Changing a minibinder against a Rhodococcus ESX-1 secretion-associated protein

Target, an ESX-1 secretion-associated protein from Rhodococcus (possibly one domain of it): MSLYVDHTALEEITATCGAASRTVGEVGETVPLSVDAGDATALVLGIAALLLENGGELVAALAKTSVVVAEINTAYRNGDHDLASDLTRAWTE

Starting minibinder: MSKKLKEELLKQFEKPQKTLKSSKFYKMIDNSSASDKTKKTFKNQADIFLEPIEEVKKVIKKAPN

The two are predicted to dock like this:
């Protein structure tokens, strides 16, 4: 076992980010692009756009976090500490 | 997990969390001409976007270096 790698913590990050990405993505599908009132102004459409933009940024961040942490964890499990270091450096530029 | 990696991962959430939590955003919803139902839906969606992010940030911060 590697002296300093907490694989369980990295797995928890990976799983939690994956579940969160699904939750945010599913709610994003319910953002109304057709308004109940029918007389929506440009402001109502702007609110929907902000929700979609910021929800999309959250989904992307969660997916990226899940992927990067999983890759680093796998590199450590394989004993490839050079790869784990390279991946860490690539994501922190 | 390195300290710098944690900081970069957490940084990704700053802008969307700030936007969705802002009083400016909620005032924008309240001042809109949308129906009360639509305003409530927008607020609920923002809350649901934010809720899992706090759990994610806690898990990232908890991970040992």
């Amino acid at each position: 076992m590697s002296l300093y790698v907490d694989h369980t913590a990295l797995e928890e990050i990976t799983a939690t980010c994956g579940a969160a990405s699904r939750t945010v993505g599913e709610v994003g599908e319910t953002v109304p692009l057709s308004v109940d009132a029918g007389d929506a102004t440009a402001l109502v459409l702007g609110i929907a756009a902000l929700l979609l933009e910021n929800g999309g940024e959250l989904v992307a961040a969660l997916a990226k976090t899940s992927v990067v942490v999983a890759e680093i964890n796998t590199a450590y499990r394989n004993g490839d500490h050079d790869l784990a270091s390279d991946l860490t450096r690539a994501w922190t530029e | 997990m390195s300290k710098k990696l944690k900081e970069e991962l957490l940084k990704q959430f700053e802008k969307p969390q700030k936007t969705l939590k802002s009083s400016k955003f909620y005032k924008m919803i309240d001042n809109s001409s949308a129906s009360d139902k639509t305003k409530k839906t927008f607020k609920n969606q923002a809350d649901i976007f934010l809720e899992p992010i706090e759990e994610v940030k806690k898990v990232i911060k908890k991970a040992p270096n």

Every structure described here, and every judgment about binding, comes from computational prediction and not from measurement.

1. Q: What does Asn65Lys, at the binder's C-terminus, do? A: It is expected to hurt. Asn65 only grazes the target's Tyr4, and lysine finds no lasting partner, while binder Ile60 loses its contact with target Ile13. Such small differences do not clearly explain the result. The starting sequence remains the working design.

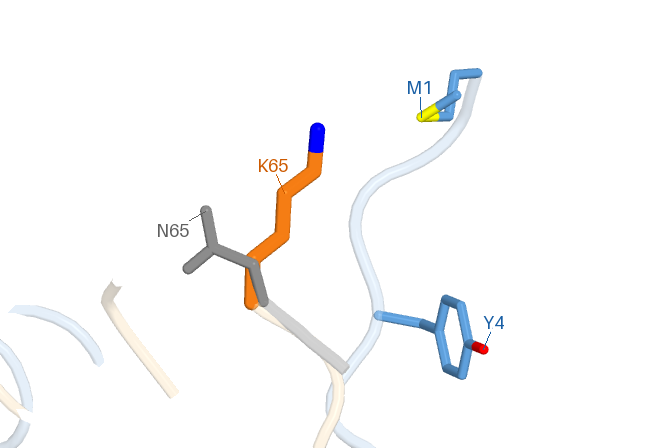
Asn65Lys near target Met1 and Tyr4, with the old side chain in gray, the new one in orange and target residues in blue. Each close-up shows one of several predicted models, with close polar atoms joined by dashes; a bond that most other predictions lack is treated as absent in the text.

2. Q: How does Lys15Met, in the binder's first helix, fare? A: This change is expected to hurt badly, and it is dropped. Lys15 forms a salt bridge with the target's Glu57, whereas the mutant cannot be placed on the target with confidence. Methionine has a similar reach but is neutral, so a positive charge beside this acidic spot probably matters.

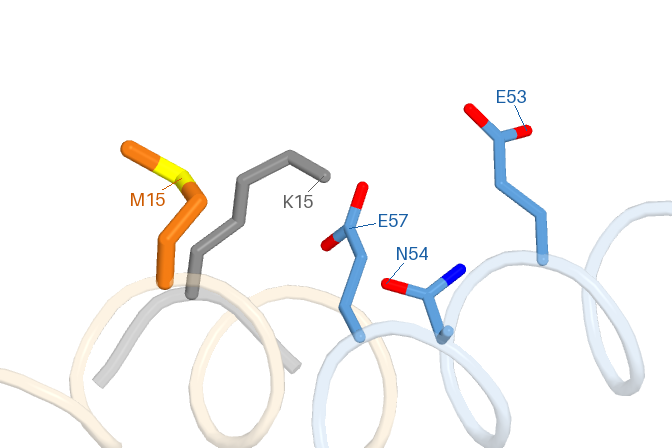
Lys15Met with target Glu53, Asn54 and Glu57.

3. Q: What about Phe13Met, in the same helix? A: It too is expected to hurt greatly, so Phe13 stays. The ring lies against the target's Ala61 and Leu62. Methionine keeps Leu62 but trades Ala61 for Thr65, and binder Leu5, Leu9 and Gln12 also switch partners. A flexible chain may seat this helix less well than a flat, rigid ring does.

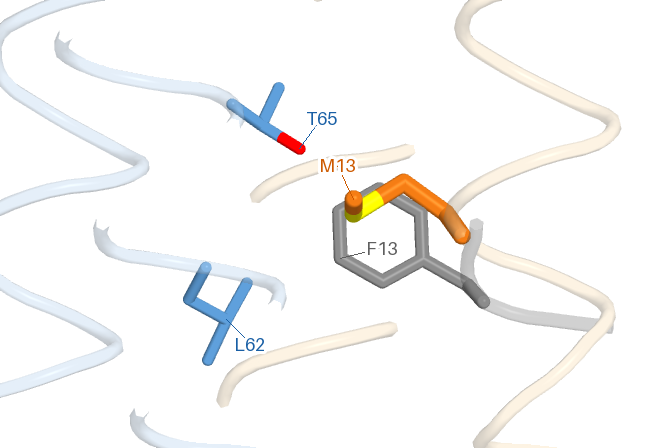
Phe13Met with target Leu62 and Thr65, the old binder laid onto the new pose.

4. Q: What follows from Ile48Leu in the third helix, with Ala63Met and Asn65Gly in the tail? A: The mutant is expected to hurt binding and is set aside. Leu48 meets the target's Val27 as isoleucine did. Met63 adds only a glancing touch on target Leu10 to those on Ala9 and Ile13, and Gly65 gives up the faint contact with Tyr4. Binder Met1 comes away from target Leu10 and Ile13, but no single change can be blamed.

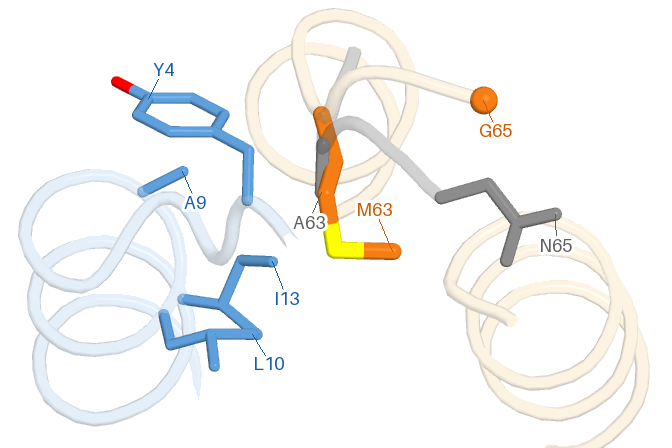
Ala63Met and Asn65Gly with target Tyr4, Ala9, Leu10 and Ile13.

5. Q: How do Met1Phe, Leu5Met and Leu9Tyr affect the binder's N-terminal end? A: Together they are expected to hurt severely, and none is kept. In the working design, Met1 rests on the target's Leu10 and Ile13, Leu5 on Thr88 and Thr92, and Leu9 on Thr65. The mutant yields no reliable model of the complex. The added aromatic rings may crowd this end, though the changes cannot be separated.

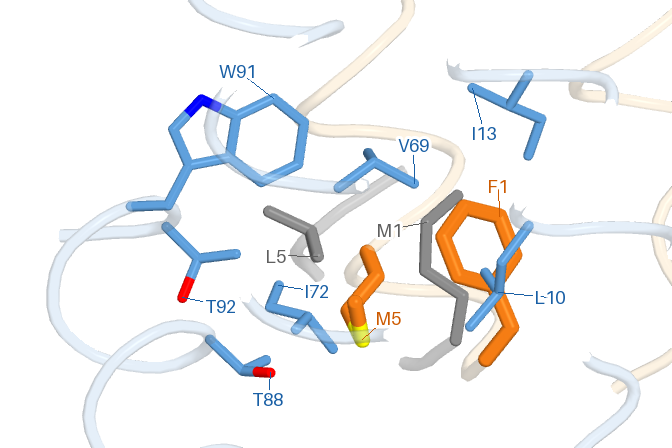
Leu5Met and Met1Phe with target Leu10, Ile13, Ile72, Thr88, Trp91 and Thr92.

6. Q: What comes of Glu8Phe in the first helix, with Phe42Tyr and Val59Leu in the third? A: The combination is expected to help, and it becomes the working design. Glu8 touched the target's Thr92, and Phe8 extends to Lys64 and Trp91 as well. Tyr42 keeps the old ring's contacts with target Pro32, Val44, Ile47, Ala48 and Leu51, adds Val31, and hydrogen-bonds to the Pro32 backbone. Leu59 stays on target Glu12 while exchanging Ile13 for Thr16. Wider nonpolar coverage and a hydroxyl that satisfies a loop backbone are both plausible reasons, but the credit belongs to the group.

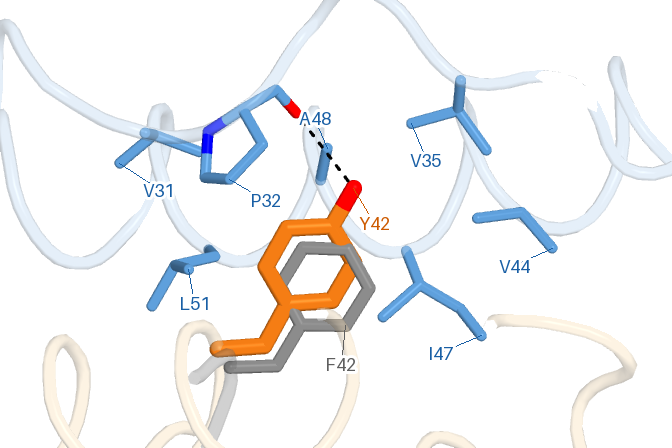
Phe42Tyr with target Val31, Pro32, Val44, Ile47, Ala48 and Leu51.

7. Q: What does Ala63Val do in the binder's tail? A: It is expected to make little difference, so Ala63 stays. Alanine brushes the target's Ile13, while the larger valine settles against Leu10. Next door, binder Pro64 leaves target Asp6, so the tail may simply be trading one contact for another.

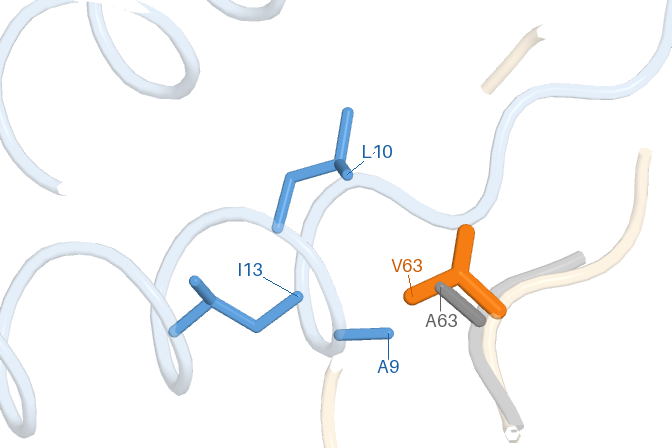
Ala63Val with target Ala9, Leu10 and Ile13.

8. Q: How does a mutant with Lys4Glu in the first helix and Phe49Leu and Ile60Leu in the third compare? A: These changes are expected to hurt and are not adopted. Glu4 hardly reaches the target's Thr92, where lysine rested. Phe49 spans target Val24, Gly28, Leu51, Gly55 and Val59; leucine keeps only Val24 and Gly55 of these, and picks up Val27. Leu60 holds target Ile13 and adds Thr65. Glycines leave room on a helix surface that a ring may fill better than leucine, although that change is not isolated here.

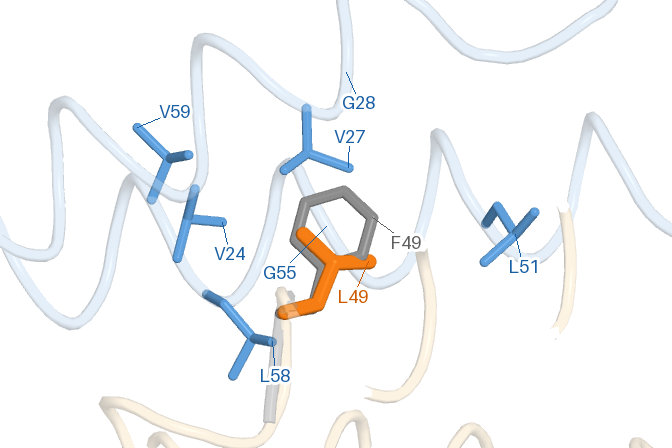
Phe49Leu with target Val24, Val27, Gly28, Leu51, Gly55 and Val59.

9. Q: What is the effect of Pro16Val, within the first helix? A: It is expected to hurt a great deal, and proline is retained. Pro16 nestles against the target's Asn54, Glu57 and Leu58, which valine merely skims. Further along the helix, binder Lys4, Leu5 and Phe8 lose contacts too. Proline's compact ring, or the bend it tends to give a helix, may be what fits this segment to the target.

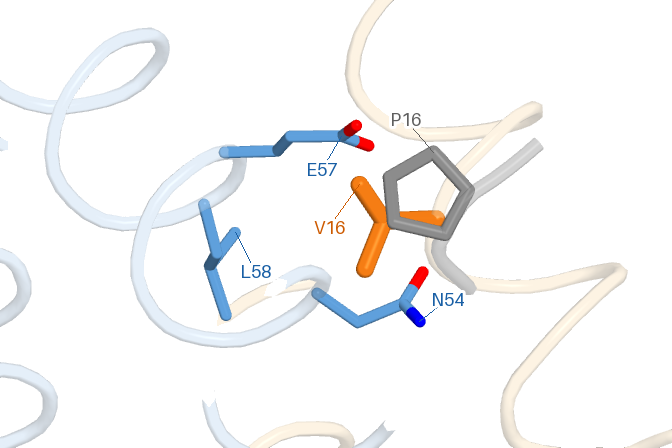
Pro16Val with target Asn54, Glu57 and Leu58.

10. Q: What happens with Tyr42Leu, Phe49Tyr and Leu59Val, all in the third helix? A: The set is expected to hurt heavily and is discarded. Leu42 still meets the target's Pro32, Ile47 and Leu51, but loses Val31, Val44, Ala48 and the backbone hydrogen bond. Tyr49 exchanges target Gly28 and Val59 for Val27 and Leu58, and binder Val59 moves from target Thr16 back to Ile13. A smaller side chain at 42 and a hydroxyl in the nonpolar site at 49 could each contribute.

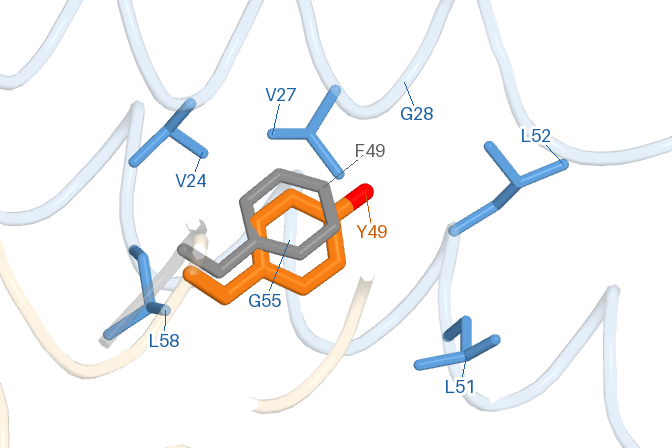
Phe49Tyr with target Val24, Val27, Gly28, Leu51, Gly55 and Leu58.

11. Q: What do Phe13Trp and Pro16Thr in the first helix do alongside Ile53Leu in the third? A: They are expected to hurt sharply, so the working design stands. Phe13, Pro16 and Ile53 together cover the target's Asn54, Glu57, Leu58, Ala61 and Leu62, and the mutant has no dependable bound position. Since replacing Phe13 or Pro16 alone was already costly, this patch probably demands a close fit. Leu53 cannot be judged separately.

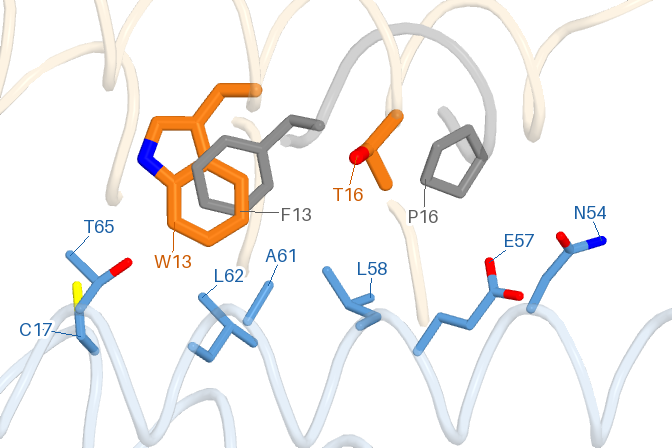
Phe13Trp and Pro16Thr with target Asn54, Glu57, Leu58, Ala61 and Leu62.

12. Q: How does Leu5Glu, early in the first helix, turn out? A: It is expected to hurt considerably and goes no further. Leu5 sits against the target's Ile72 and Thr92. Glutamate lies by Thr88 and Trp91 instead, and binder Phe8 loses target Lys64. The likely cost is a charge placed on a largely nonpolar surface, with no salt bridge to offset it.

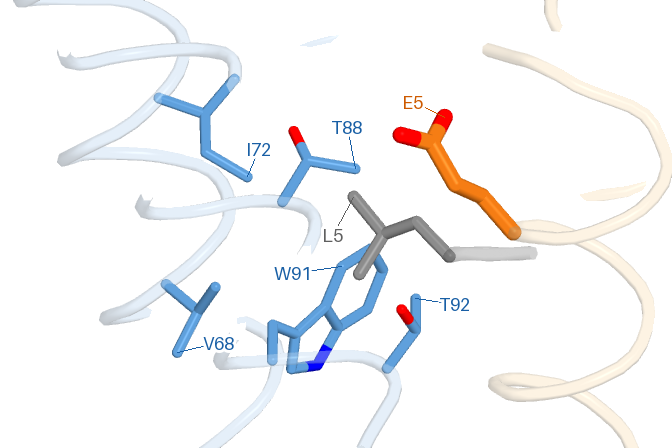
Leu5Glu with target Val68, Ile72, Thr88, Trp91 and Thr92.

13. Q: What about Thr19Ile in the first helix, Ser33Ala in a loop and Ile60Val in the third helix? A: The mutant is expected neither to help nor to hurt, and it is not carried forward. Ile19 meets the target's Asn54 as threonine did, Ala33 stays as loosely near Ala37, Ala40 and Val44 as serine was, and Val60 still touches Ile13. With their partners unchanged, these positions appear to tolerate modest swaps.

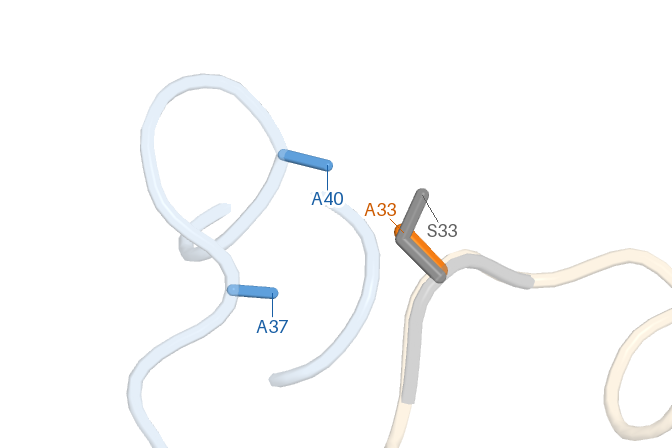
Ser33Ala with target Ala37 and Ala40.

14. Q: How does isoleucine fare at position 16, in Pro16Ile? A: This is expected to hurt, though less than valine, and Pro16 stays. Isoleucine keeps the target's Glu57 and Leu58 but loses Asn54, and binder Lys4, Leu5 and Phe8 again shed contacts. Its extra length may recover some packing without reproducing the shape that proline gives the helix.

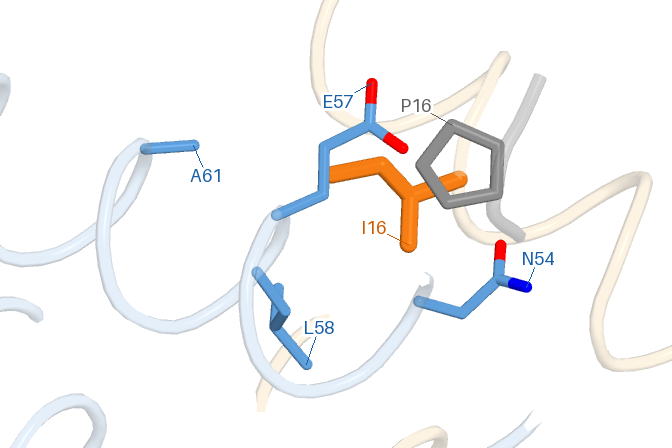
Pro16Ile with target Asn54, Glu57, Leu58 and Ala61.

15. Q: What does Gln45Ile do in the third helix? A: It is expected to help, and Ile45 joins the working design. Glutamine hydrogen-bonds to the side chain and backbone of the target's Thr30 and touches Val31. Isoleucine gives up those bonds and lies among Val27, Val31 and Leu51. Burying this nonpolar patch seems to be worth more than the polar contacts, which water can replace. The gain comes even though binder Gln12 also loses its hydrogen bond to target Thr65.

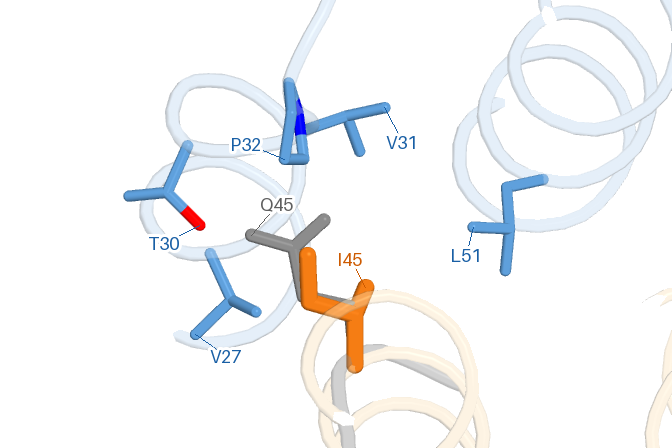
Gln45Ile with target Val27, Thr30, Val31 and Leu51.

16. Q: What results from Ile29Arg in the second helix, Ser33Trp in the following loop and Phe49Tyr in the third helix? A: The trio is expected to hurt markedly and is left behind. Ile29 rests on the target's Ile47, whereas arginine has no stable partner. Trp33 presses on target Ala37 and Leu43, where serine made only light contact with the target. Tyr49 loses target Val27 and Gly28 and gains Leu58. Binder Pro16 and Leu20 also leave target Asn54. Both mutants carrying Tyr49 fare poorly, but each has other changes, so its own effect is uncertain.

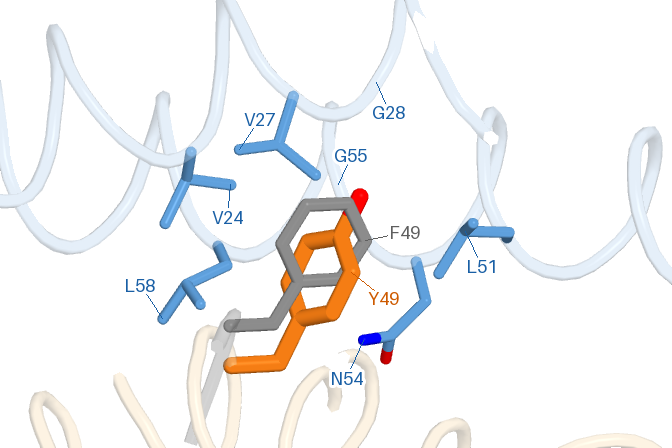
Phe49Tyr with target Val24, Val27, Gly28, Leu51, Gly55 and Leu58.

17. Q: What is the outcome of Lys15Arg, in the first helix? A: Predicted binding is about the same, and lysine is kept. In the working design, Lys15 forms salt bridges with the target's Glu53 and Glu57 and a hydrogen bond with Asn54. Arginine only brushes Asn54 and Glu57. Given the large loss with methionine, a nearby positive charge may count for more than any particular salt bridge.

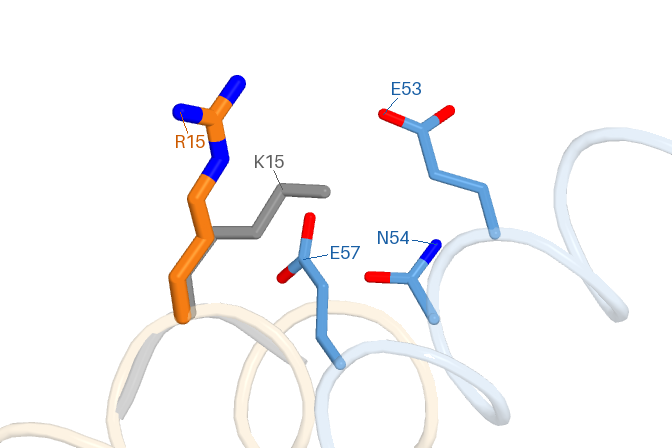
Lys15Arg with target Glu53, Asn54 and Glu57.

18. Q: What does Val56Ile do in the third helix? A: It is expected to leave binding much as it is, so Val56 remains. Valine touches the target's Cys17 and Leu62. Isoleucine keeps Cys17 and swaps Leu62 for Thr16, while binder Ile53 also loses Leu62. The added carbon seems to rearrange the packing without improving it.

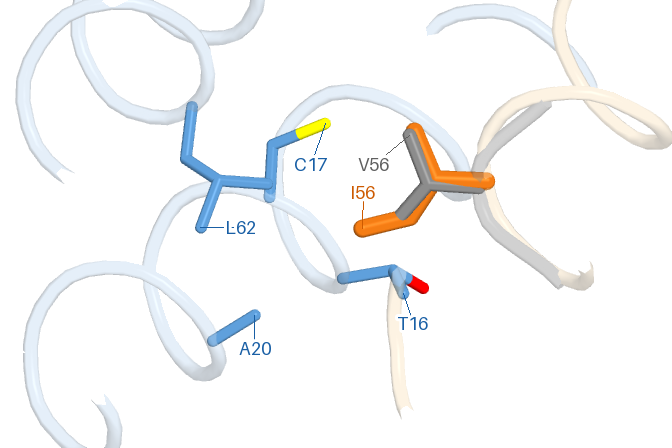
Val56Ile with target Thr16, Cys17, Ala20 and Leu62.

The best design carries Glu8Phe, Phe42Tyr, Gln45Ile and Val59Leu. It is predicted to bind far better than the starting design, with a confidently modelled interface.

Final sequence: MSKKLKEFLLKQFEKPQKTLKSSKFYKMIDNSSASDKTKKTYKNIADIFLEPIEEVKKLIKKAPN

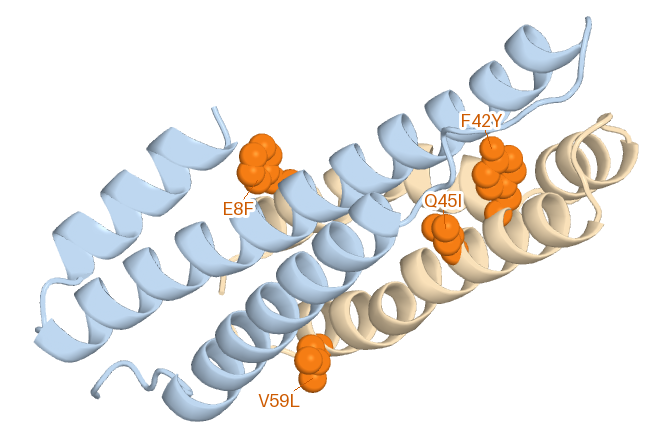
The final complex, with the target in pale blue, the binder in pale orange and the side chains that differ from the start as orange spheres.

The predictions favor a binder that covers this target's nonpolar helical surface with well-fitted side chains. In the third helix, they favor isoleucine at 45 against target Val27, Val31 and Leu51. Beside it, the best design has Tyr42, which spans target Val44, Ile47, Ala48 and Leu51 and bonds to the Pro32 backbone, and Phe49, which lies over target Val24, Gly28 and Gly55. The case for those rings, as for Phe8 and Leu59, rests on combined changes.

In the first helix, the predictions favor leucine at 5 near target Val68 and Thr92, phenylalanine at 13 on Ala61 and Leu62, a positive charge at 15 near Glu53 and Glu57, and proline at 16 against Asn54, Glu57 and Leu58. Modest swaps at binder positions 19, 33, 56, 60 and 63 look neutral. The changes predicted to be worth avoiding are glutamate at 5, methionine at 13 or 15, valine or isoleucine at 16, and lysine at 65.